What does this patch of Bacillus ArsR want from an antibody Fv?

The target is ArsR from Bacillus (the sequence may be just one domain), a member of a family of metal-responsive transcription repressors. The chemical problem is a mixed surface. Arg32, Lys38, Lys70 and Arg74 offer positive charge, Ile35, Ile39 and Val88 offer grease, Tyr79 and Tyr80 offer aromatic faces, and polar residues such as Ser36, Asn41, Gln44 and Asn96 sit in between. A binder has to pair charges without wasting the nonpolar contacts. Structures and binding effects here are all computed; none of them has been measured.

ArsR sequence: MKLVEKNLQTVTEKSVDMLKALGHPIRLQIVRYLISCKISNVTQIQTQLDIPQSTVSVHLAKLKSTRVLKSERRGLEMYYQVADNTAVDIVTLLCN

The binder is an Fv. HC means its heavy chain and LC its light chain, and ArsR residues are labelled as such. Numbering simply runs along each chain as shown, so it won't match the usual antibody schemes.

Starting Fv, the first current lead: VH: EVQLVESGGGLVQPGGSLRLSCAASGFTIDDYQMHWVRQAPGQGLEWVAYINLIFDETSYADSVKGRFTISADTSKNTAYLQMNSLRAEDTAVYYCAREPIPGSSSGFPNGMDYWGQGTLVTVSS VL: DIQMTQSPSSLSASVGDRVTITCRASQSIYNNLAWYQQKPGKAPKLLIYSDTNLQSGVPSRFSGSRSGTDFTLTISSLQPEDFATYYCQQDSVVPPTTTFGQGTKVEIK

Predicted starting complex, target first:
């Protein structure tokens, strides 16, 4: 029996946290929308997904805290865009 | 009512510089991703650069990186393309175009929905 | 870098024909694809955005579709005013790049 060399990296907590963040129907829809439109604000995300603003805001906060998204404030509006290449690849693969 | 007017094109020697302007009216460039797209005589479209003022981000085609700089002046509602170290292959009509950013005063579509008429740049010895 | 391969480079068709033009992306771009029409001496005109959405004012004979990384523009019944060159354009968010296909010239018999 031949010994198998095991020099593989361990799974990082960051990678697991990103998968958990993407593992929700609303968060997948938010990320897919932002991949398509590139940049959007909370009001437009709420309208396109037909979801209450308080619900959208909770899910956006989760996606931002895991660095899947980044945000920028312009006046009274908060804009979002995808910040992680791996998140783009995962969502594109799953939702292509 | 929406207008984009390019200017600053002309004849220039290789190695020279030009600055193109794209004056916008009927909308504010703050809410759009602004693009430069060029078309050499008899050729297809080649994207050159974009800027968006929401995230203050720029992007460039490999063919112009390090030589061209896109910028914007919101007080003049104008985008610019500074072109340095010009080469013969930069000879083209240069178009300015806008792309809406959903959720601001701009809406859909997610594409370049208005274009200027273009300005000709000729790089010739 | 994302390359767009557009085919055919030219075609001839009769008024009333169904015409299809294809773009293939070198990697997945989801639905970040637009189609443009350009007539000689004019700036391009947006036809379709986000692979399937028809721009306001564009006739309904134009439509877009996607299968994986293959995108198709269809003109269901070609009209004389559809003589033009058509371009696809990808607009990926990551990497933040924009690329046009090389164009398809449509000639009407």
């Amino acid at each position: 029996m031949k010994l198998v060399e095991k020099n593989l990296q361990t799974v990082t907590e960051k990678s697991v946290d990103m998968l958990k963040a993407l593992g929700h129907p609303i968060r997948l829809q938010i990320v897919r929308y932002l991949i398509s439109c590139k940049i959007s604000n909370v009001t437009q995300i709420q309208t396109q997904l037909d979801i209450p603003q308080s619900t959208v805001s909770v899910h956006l906060a989760k996606l931002k805290s895991t660095r899947v998204l980044k945000s920028e404030r312009r006046g009274l509006e908060m804009y979002y865009q995808v910040a992680d290449n791996t998140a783009v690849d995962i969502v594109t693969l799953l939702c292509n | 009512e929406v207008q984009l007017v390019e200017s600053g094109g002309g004849l220039v020697q290789p190695g020279g510089s030009l600055r193109l302007s794209c004056a916008a009216s009927g909308f504010t460039i703050d809410d759009y991703q602004m693009h430069w797209v060029r078309q050499a005589p008899g050729q297809g479209l080649e994207w050159v650069a974009y800027i968006n003022l929401i995230f203050d981000e720029t992007s460039y085609a490999d063919s112009v990186k390090g030589r061209f700089t896109i910028s914007a002046d919101t007080s003049k509602n104008t985008a610019y393309l500074q072109m340095n170290s010009l080469r013969a292959e930069d000879t083209a009509v240069y178009y300015c175009a806008r792309e809406p950013i959903p959720g601001s005063s701009s809406g859909f579509p997610n594409g370049m929905d208005y274009w200027g008429q273009g300005t000709l740049v000729t790089v010739s010895s | 870098d994302i390359q767009m391969t557009q085919s055919p480079s030219s075609l001839s068709a009769s008024v009333g024909d169904r015409v299809t033009i294809t773009c293939r992306a070198s990697q997945s771009i989801y639905n970040n694809l637009a189609w443009y029409q350009q007539k000689p001496g004019k700036a391009p005109k947006l036809l379709i955005y986000s692979d399937t959405n028809l721009q306001s004012g564009v006739p309904s004979r134009f439509s877009g579709s996607r299968s994986g990384t293959d995108f198709t523009l269809t003109i269901s019944s070609l009209q004389p005013e559809d003589f033009a060159t058509y371009y696809c354009q990808q607009d990926s968010v990551v990497p933040p790049t924009t690329t046009f296909g090389q164009g398809t010239k449509v000639e009407i018999k």

1. The swap is LC p.Asn32Gln, in CDR-L1. In the current lead, the Asn32 side chain hydrogen-bonds to the backbone of ArsR Ile35 and packs against ArsR Ser36. This design is expected to hurt binding, so the lead stays. Gln32 still packs on ArsR Ile35, but the hydrogen bond is gone, and so is one from LC Arg66 to ArsR Asn96. Gln has the same amide on a longer side chain, so the likely problem is size rather than polarity.

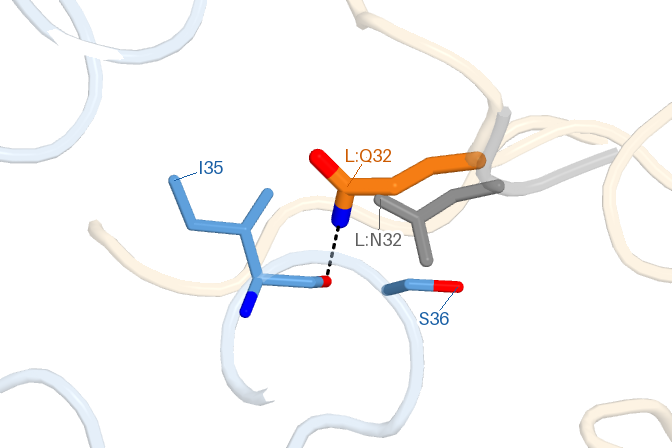
Close-up of LC p.Asn32Gln with ArsR Ile35 and Ser36; the old side chain is gray, the new one orange and the target's residues blue. Each close-up shows one of several predicted models, with close polar atoms joined by dashes; the discussion ignores those that don't recur across predictions.

2. Two swaps come together: HC p.Phe55Met in CDR-H2 and LC p.Tyr30Ser in CDR-L1. Phe55 has the broadest contact in the lead, lying against ArsR Ile39, Lys70, Ser71, Glu72, Tyr79, Tyr80 and Gln81. Tyr30 packs on ArsR Arg32 and Ser36. By the model, the double swap is much less likely to bind, and the lead is unchanged. Neither new side chain gets a reliable placement, so there are no new contacts to read. Both swaps give up an aromatic ring, but the pair can't say which loss matters more.

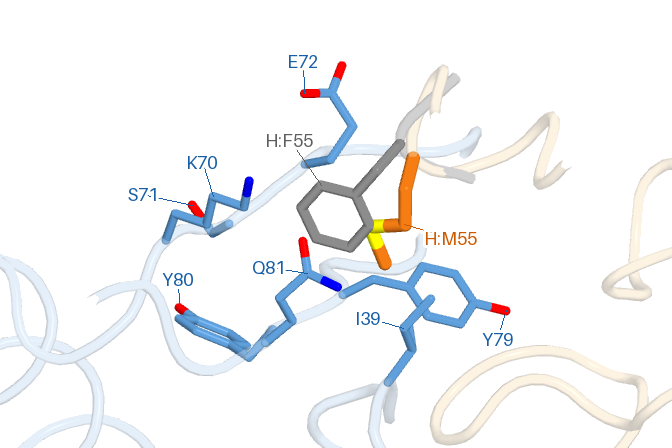
Close-up of HC p.Phe55Met, laid onto the earlier design's pose, with ArsR Ile39, Lys70, Ser71, Glu72, Tyr79, Tyr80 and Gln81.

3. Here the only swap is LC p.Tyr30Ile, replacing the CDR-L1 ring that packs on ArsR Arg32 and Ser36 with a branched aliphatic side chain. The model expects a far weaker binder, and the lead stays put. It doesn't settle on a trustworthy position for Ile30 either. Losing the aromatic, polar Tyr may cost something in this background, though the contacts alone don't explain so large a drop.

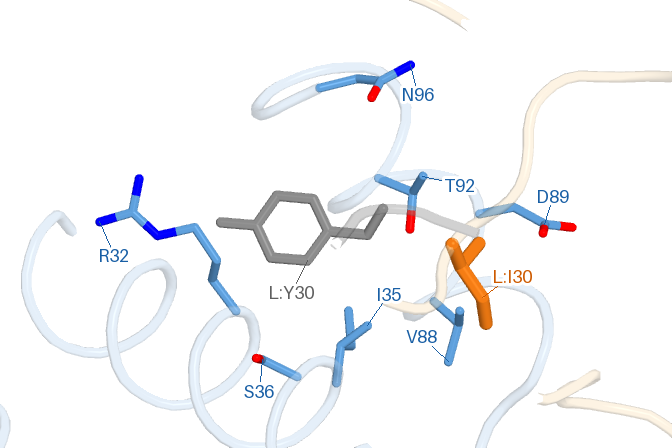
Close-up of LC p.Tyr30Ile, laid onto the earlier design's pose, with ArsR Arg32, Ile35, Ser36, Val88, Asp89, Thr92 and Asn96.

4. This design pairs HC p.Asp56Ser in CDR-H2 with HC p.Gly103His in CDR-H3. Asp56 forms a salt bridge with ArsR Arg74, while the backbone of Gly103 hydrogen-bonds to ArsR Asn41. Together the swaps are expected to hurt, and neither is kept. Ser56 has no lasting contact with ArsR, and His103 only grazes ArsR Asn41, Gln44 and Tyr79. LC Tyr30 also loses its packing on ArsR Ser36. Ser has no charge to offer Arg74, but the two swaps can't be separated here.

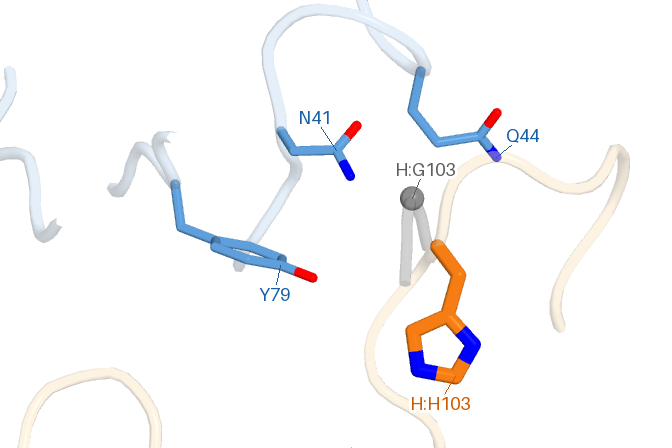
Close-up of HC p.Gly103His with ArsR Asn41, Gln44 and Tyr79.

5. LC p.Asn32His returns to the CDR-L1 residue that hydrogen-bonds to the backbone of ArsR Ile35 and packs on ArsR Ser36. By the model this one is much less likely to bind, so Asn32 remains in the lead. His32 has no dependable pose. Like Gln, His is polar but bulkier than Asn, which again suggests that there is little room for a larger side chain.

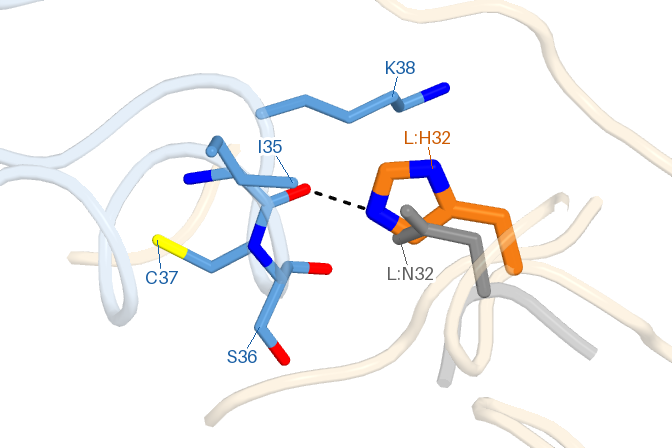
Close-up of LC p.Asn32His with ArsR Ile35, Ser36, Cys37 and Lys38.

6. HC p.Gly103Asp puts a negative charge in CDR-H3, where the Gly103 backbone hydrogen-bonds to ArsR Asn41. The design is expected to be a weaker binder, and the lead keeps Gly103. Asp103 makes only slight contact with ArsR Asn41, Gln44 and Tyr79, and the backbone hydrogen bond disappears. None of those three neighbors carries a positive charge, so the acid probably gains little on its own.

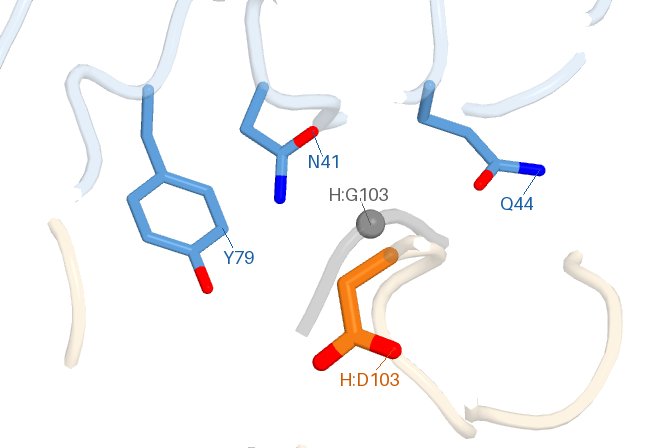
Close-up of HC p.Gly103Asp with ArsR Asn41, Gln44 and Tyr79.

7. With HC p.Ile54Glu, a nonpolar CDR-H2 side chain becomes acidic. Ile54 packs on ArsR Arg74 and Tyr79, and its backbone hydrogen-bonds to Arg74. An acid near an arginine sounds attractive, yet binding is expected to suffer badly, and the swap is dropped. No credible placement emerges for Glu54. The likely reason is that a charged side chain is a poor substitute for greasy packing against Tyr79.

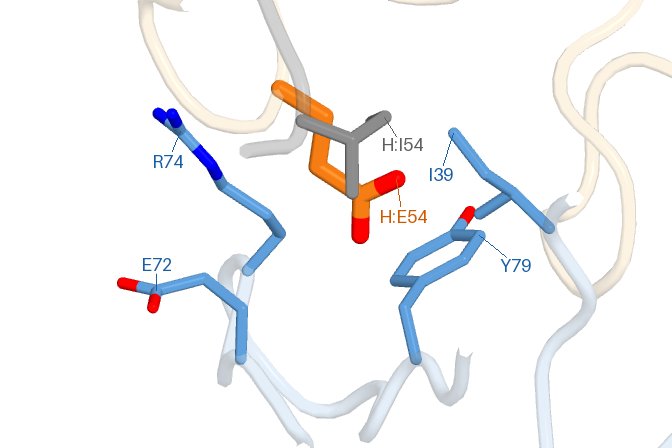
Close-up of HC p.Ile54Glu, laid onto the earlier design's pose, with ArsR Ile39, Glu72, Arg74 and Tyr79.

8. HC p.Asn110Arg changes a CDR-H3 residue whose side chain hydrogen-bonds to the backbone of ArsR Ser36 and which packs on ArsR Cys37. The prediction is a much weaker binder, so Asn110 stays. Arg110 can't be placed with any confidence. Arg is far larger than Asn and positively charged, and either property could be the trouble.

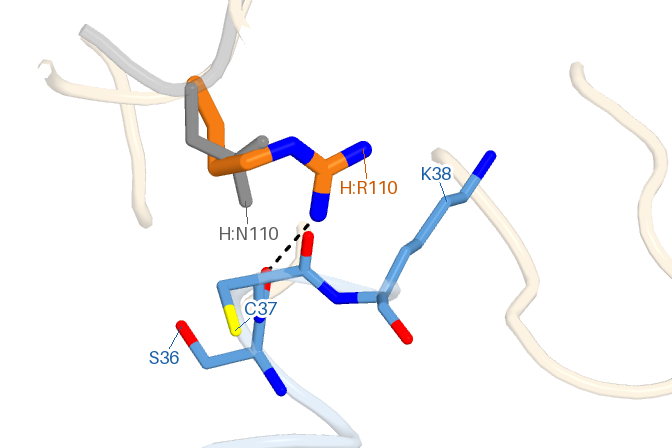
Close-up of HC p.Asn110Arg with ArsR Ser36, Cys37 and Lys38.

9. Two swaps again: HC p.Gly103Leu in CDR-H3 and LC p.Val93Asp in CDR-L3. The Gly103 backbone hydrogen-bonds to ArsR Asn41, and Val93 packs on ArsR Ile35 and Lys38. The model rates the pair much less likely to bind, and the lead is untouched. Neither replacement has a pose worth interpreting. Asp93 might appeal to Lys38 but not to nonpolar Ile35; still, the blame can't be divided between the two swaps.

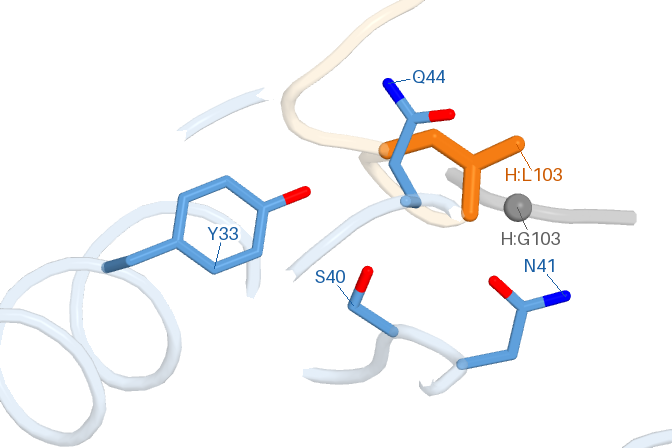
Close-up of HC p.Gly103Leu, laid onto the earlier design's pose, with ArsR Tyr33, Ser40, Asn41 and Gln44.

10. HC p.Phe55Trp keeps an aromatic at the CDR-H2 position that covers ArsR Ile39, Lys70, Ser71, Glu72, Tyr79, Tyr80 and Gln81. It is expected to hurt a great deal, leaving Phe55 in the lead. Trp55 is not placed reliably. Since Trp is aromatic too, its greater size is the likelier difficulty.

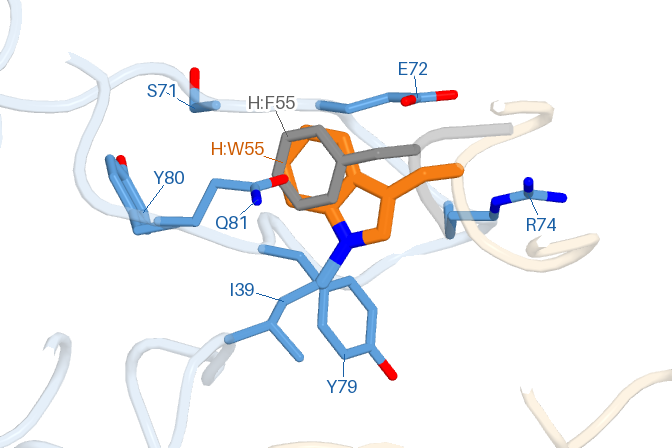
Close-up of HC p.Phe55Trp with ArsR Ile39, Ser71, Glu72, Arg74, Tyr79, Tyr80 and Gln81.

11. HC p.Ile54Leu is a subtle swap, trading one aliphatic CDR-H2 side chain for its isomer. Ile54 packs on ArsR Arg74 and Tyr79 and has the backbone hydrogen bond to Arg74. The result is expected to be a weaker binder, and Ile54 is retained. Leu54 has only marginal contact with ArsR Gln44 and Tyr79, and HC Phe55 loses its packing on ArsR Lys70, Ser71 and Tyr80. LC Ser28 picks up contacts with ArsR Val88 and Asp89, apparently not enough to compensate. Equal greasiness isn't sufficient here; side-chain shape seems to count.

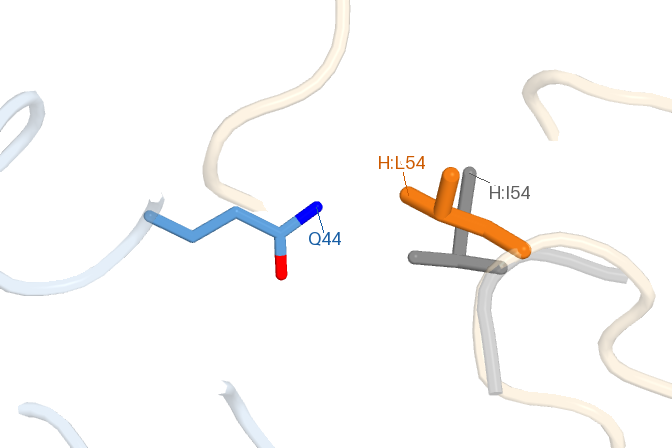
Close-up of HC p.Ile54Leu, with the old binder laid onto the new pose, and ArsR Gln44.

12. This design combines HC p.Gly103Asp in CDR-H3 with LC p.Pro96Ile in CDR-L3. The Gly103 backbone hydrogen-bonds to ArsR Asn41, while Pro96 has no steady contact with ArsR. The pair is expected to help greatly, and both swaps go into the new current lead. Ile96 packs on ArsR Lys38, and Asp103 still only skims ArsR Asn41 and Gln44. Elsewhere, HC Gln33 packs on ArsR Ile39, the HC Ser104 backbone hydrogen-bonds to ArsR Gln44, and LC Val93 adds ArsR Val88. The HC Glu57 salt bridge to ArsR Lys70 and the LC Arg66 hydrogen bond to ArsR Asn96 are lost. Asp103 alone looked unfavorable in design 6, so Ile96 seems to help at least alongside it, probably through added nonpolar contact. Ile96 alone is untested.

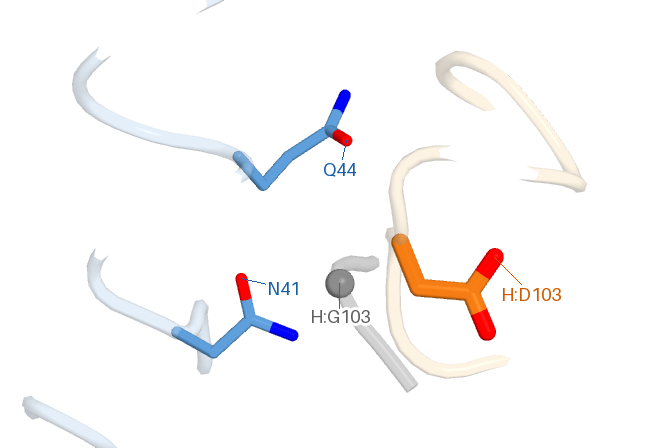
Close-up of HC p.Gly103Asp with ArsR Asn41 and Gln44.

13. LC p.Tyr30Ile appears again, now on the lead carrying Asp103 and Ile96. Tyr30 still packs on ArsR Arg32 and Ser36. This time the swap is expected to help, and it becomes part of the new current lead. Ile30 packs on ArsR Arg32, Ile35, Ser36 and Thr92. The HC Asp103 backbone gains a hydrogen bond to ArsR Gln44, and LC Ser28 packs on ArsR Asn96. Nonpolar Ile is a natural partner for Ile35, but the reversal from design 3 suggests that its value depends on the surrounding interface.

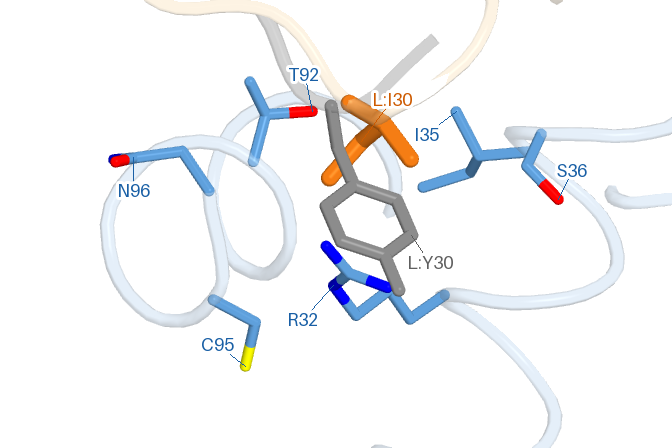
Close-up of LC p.Tyr30Ile with ArsR Arg32, Ile35, Ser36, Thr92, Cys95 and Asn96.

14. LC p.Ser28Asp places an acid in CDR-L1, where Ser28 packs on ArsR Asn96. By the model, the design is much less likely to bind, so Ser28 stays. Asp28 has no settled position, and the contacts don't explain the size of the loss. The new negative charge is a reasonable suspect.

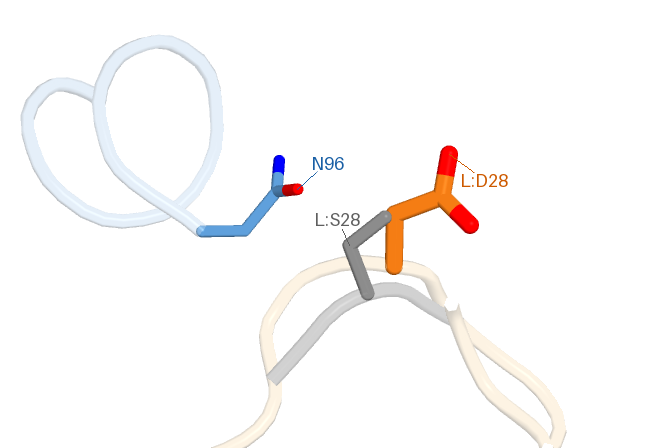
Close-up of LC p.Ser28Asp, laid onto the earlier design's pose, with ArsR Asn96.

15. The swaps are HC p.Ser104Asp in CDR-H3 and LC p.Ser28Pro in CDR-L1. The Ser104 backbone hydrogen-bonds to ArsR Gln44, and Ser28 packs on ArsR Asn96. Predicted binding is essentially unchanged, and the lead is kept. Asp104 hydrogen-bonds to Gln44 and Pro28 still packs on Asn96, but the HC Asp103 backbone loses its bond to Gln44. Similar contacts on balance fit a flat result, though the pair could hide opposing effects.

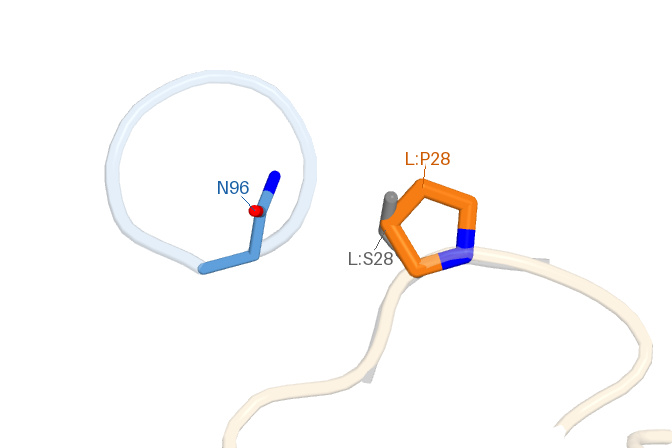
Close-up of LC p.Ser28Pro with ArsR Asn96.

The best design overall is therefore the lead from design 13, with HC p.Gly103Asp, LC p.Pro96Ile and LC p.Tyr30Ile. It is expected to be a much stronger binder than the starting Fv.

Final Fv: VH: EVQLVESGGGLVQPGGSLRLSCAASGFTIDDYQMHWVRQAPGQGLEWVAYINLIFDETSYADSVKGRFTISADTSKNTAYLQMNSLRAEDTAVYYCAREPIPDSSSGFPNGMDYWGQGTLVTVSS VL: DIQMTQSPSSLSASVGDRVTITCRASQSIINNLAWYQQKPGKAPKLLIYSDTNLQSGVPSRFSGSRSGTDFTLTISSLQPEDFATYYCQQDSVVPITTTFGQGTKVEIK

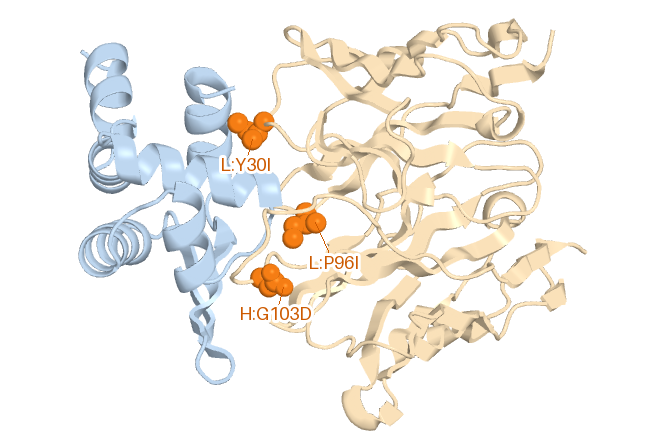
The whole final complex, with ArsR pale blue, the binder pale orange and the side chains that differ from the start shown as orange spheres.

So what does this target want? On the heavy chain, the predictions favor Phe55 as the broad aromatic contact over ArsR Ile39 and the Tyr79/Tyr80 strand; Trp looks too large, and Met failed only as part of a pair. Next to it, position 54 favors Ile specifically, since both acidic Glu and isomeric Leu look worse. Acids suit the basic spots: HC Asp56 pairs with ArsR Arg74, while HC Glu99 and LC Asp91 pair with ArsR Lys38, although only Asp56 was varied, and then alongside another swap.

On the light chain, position 32 favors compact Asn over Gln or His. Nonpolar side chains at 30, 93 and 96 line ArsR Ile35, Lys38 and Val88 in the final model, but Ile30 is favored only in the later background, and Ile96 was seen only with Asp103. Position 28 tolerates Ser and probably Pro, not Asp. HC 103 also depends on context, so Asp is best treated there as part of the combination. What the predictions advise against is bulk at tight polar positions, such as Arg at HC 110, and charge where the contact is mainly greasy.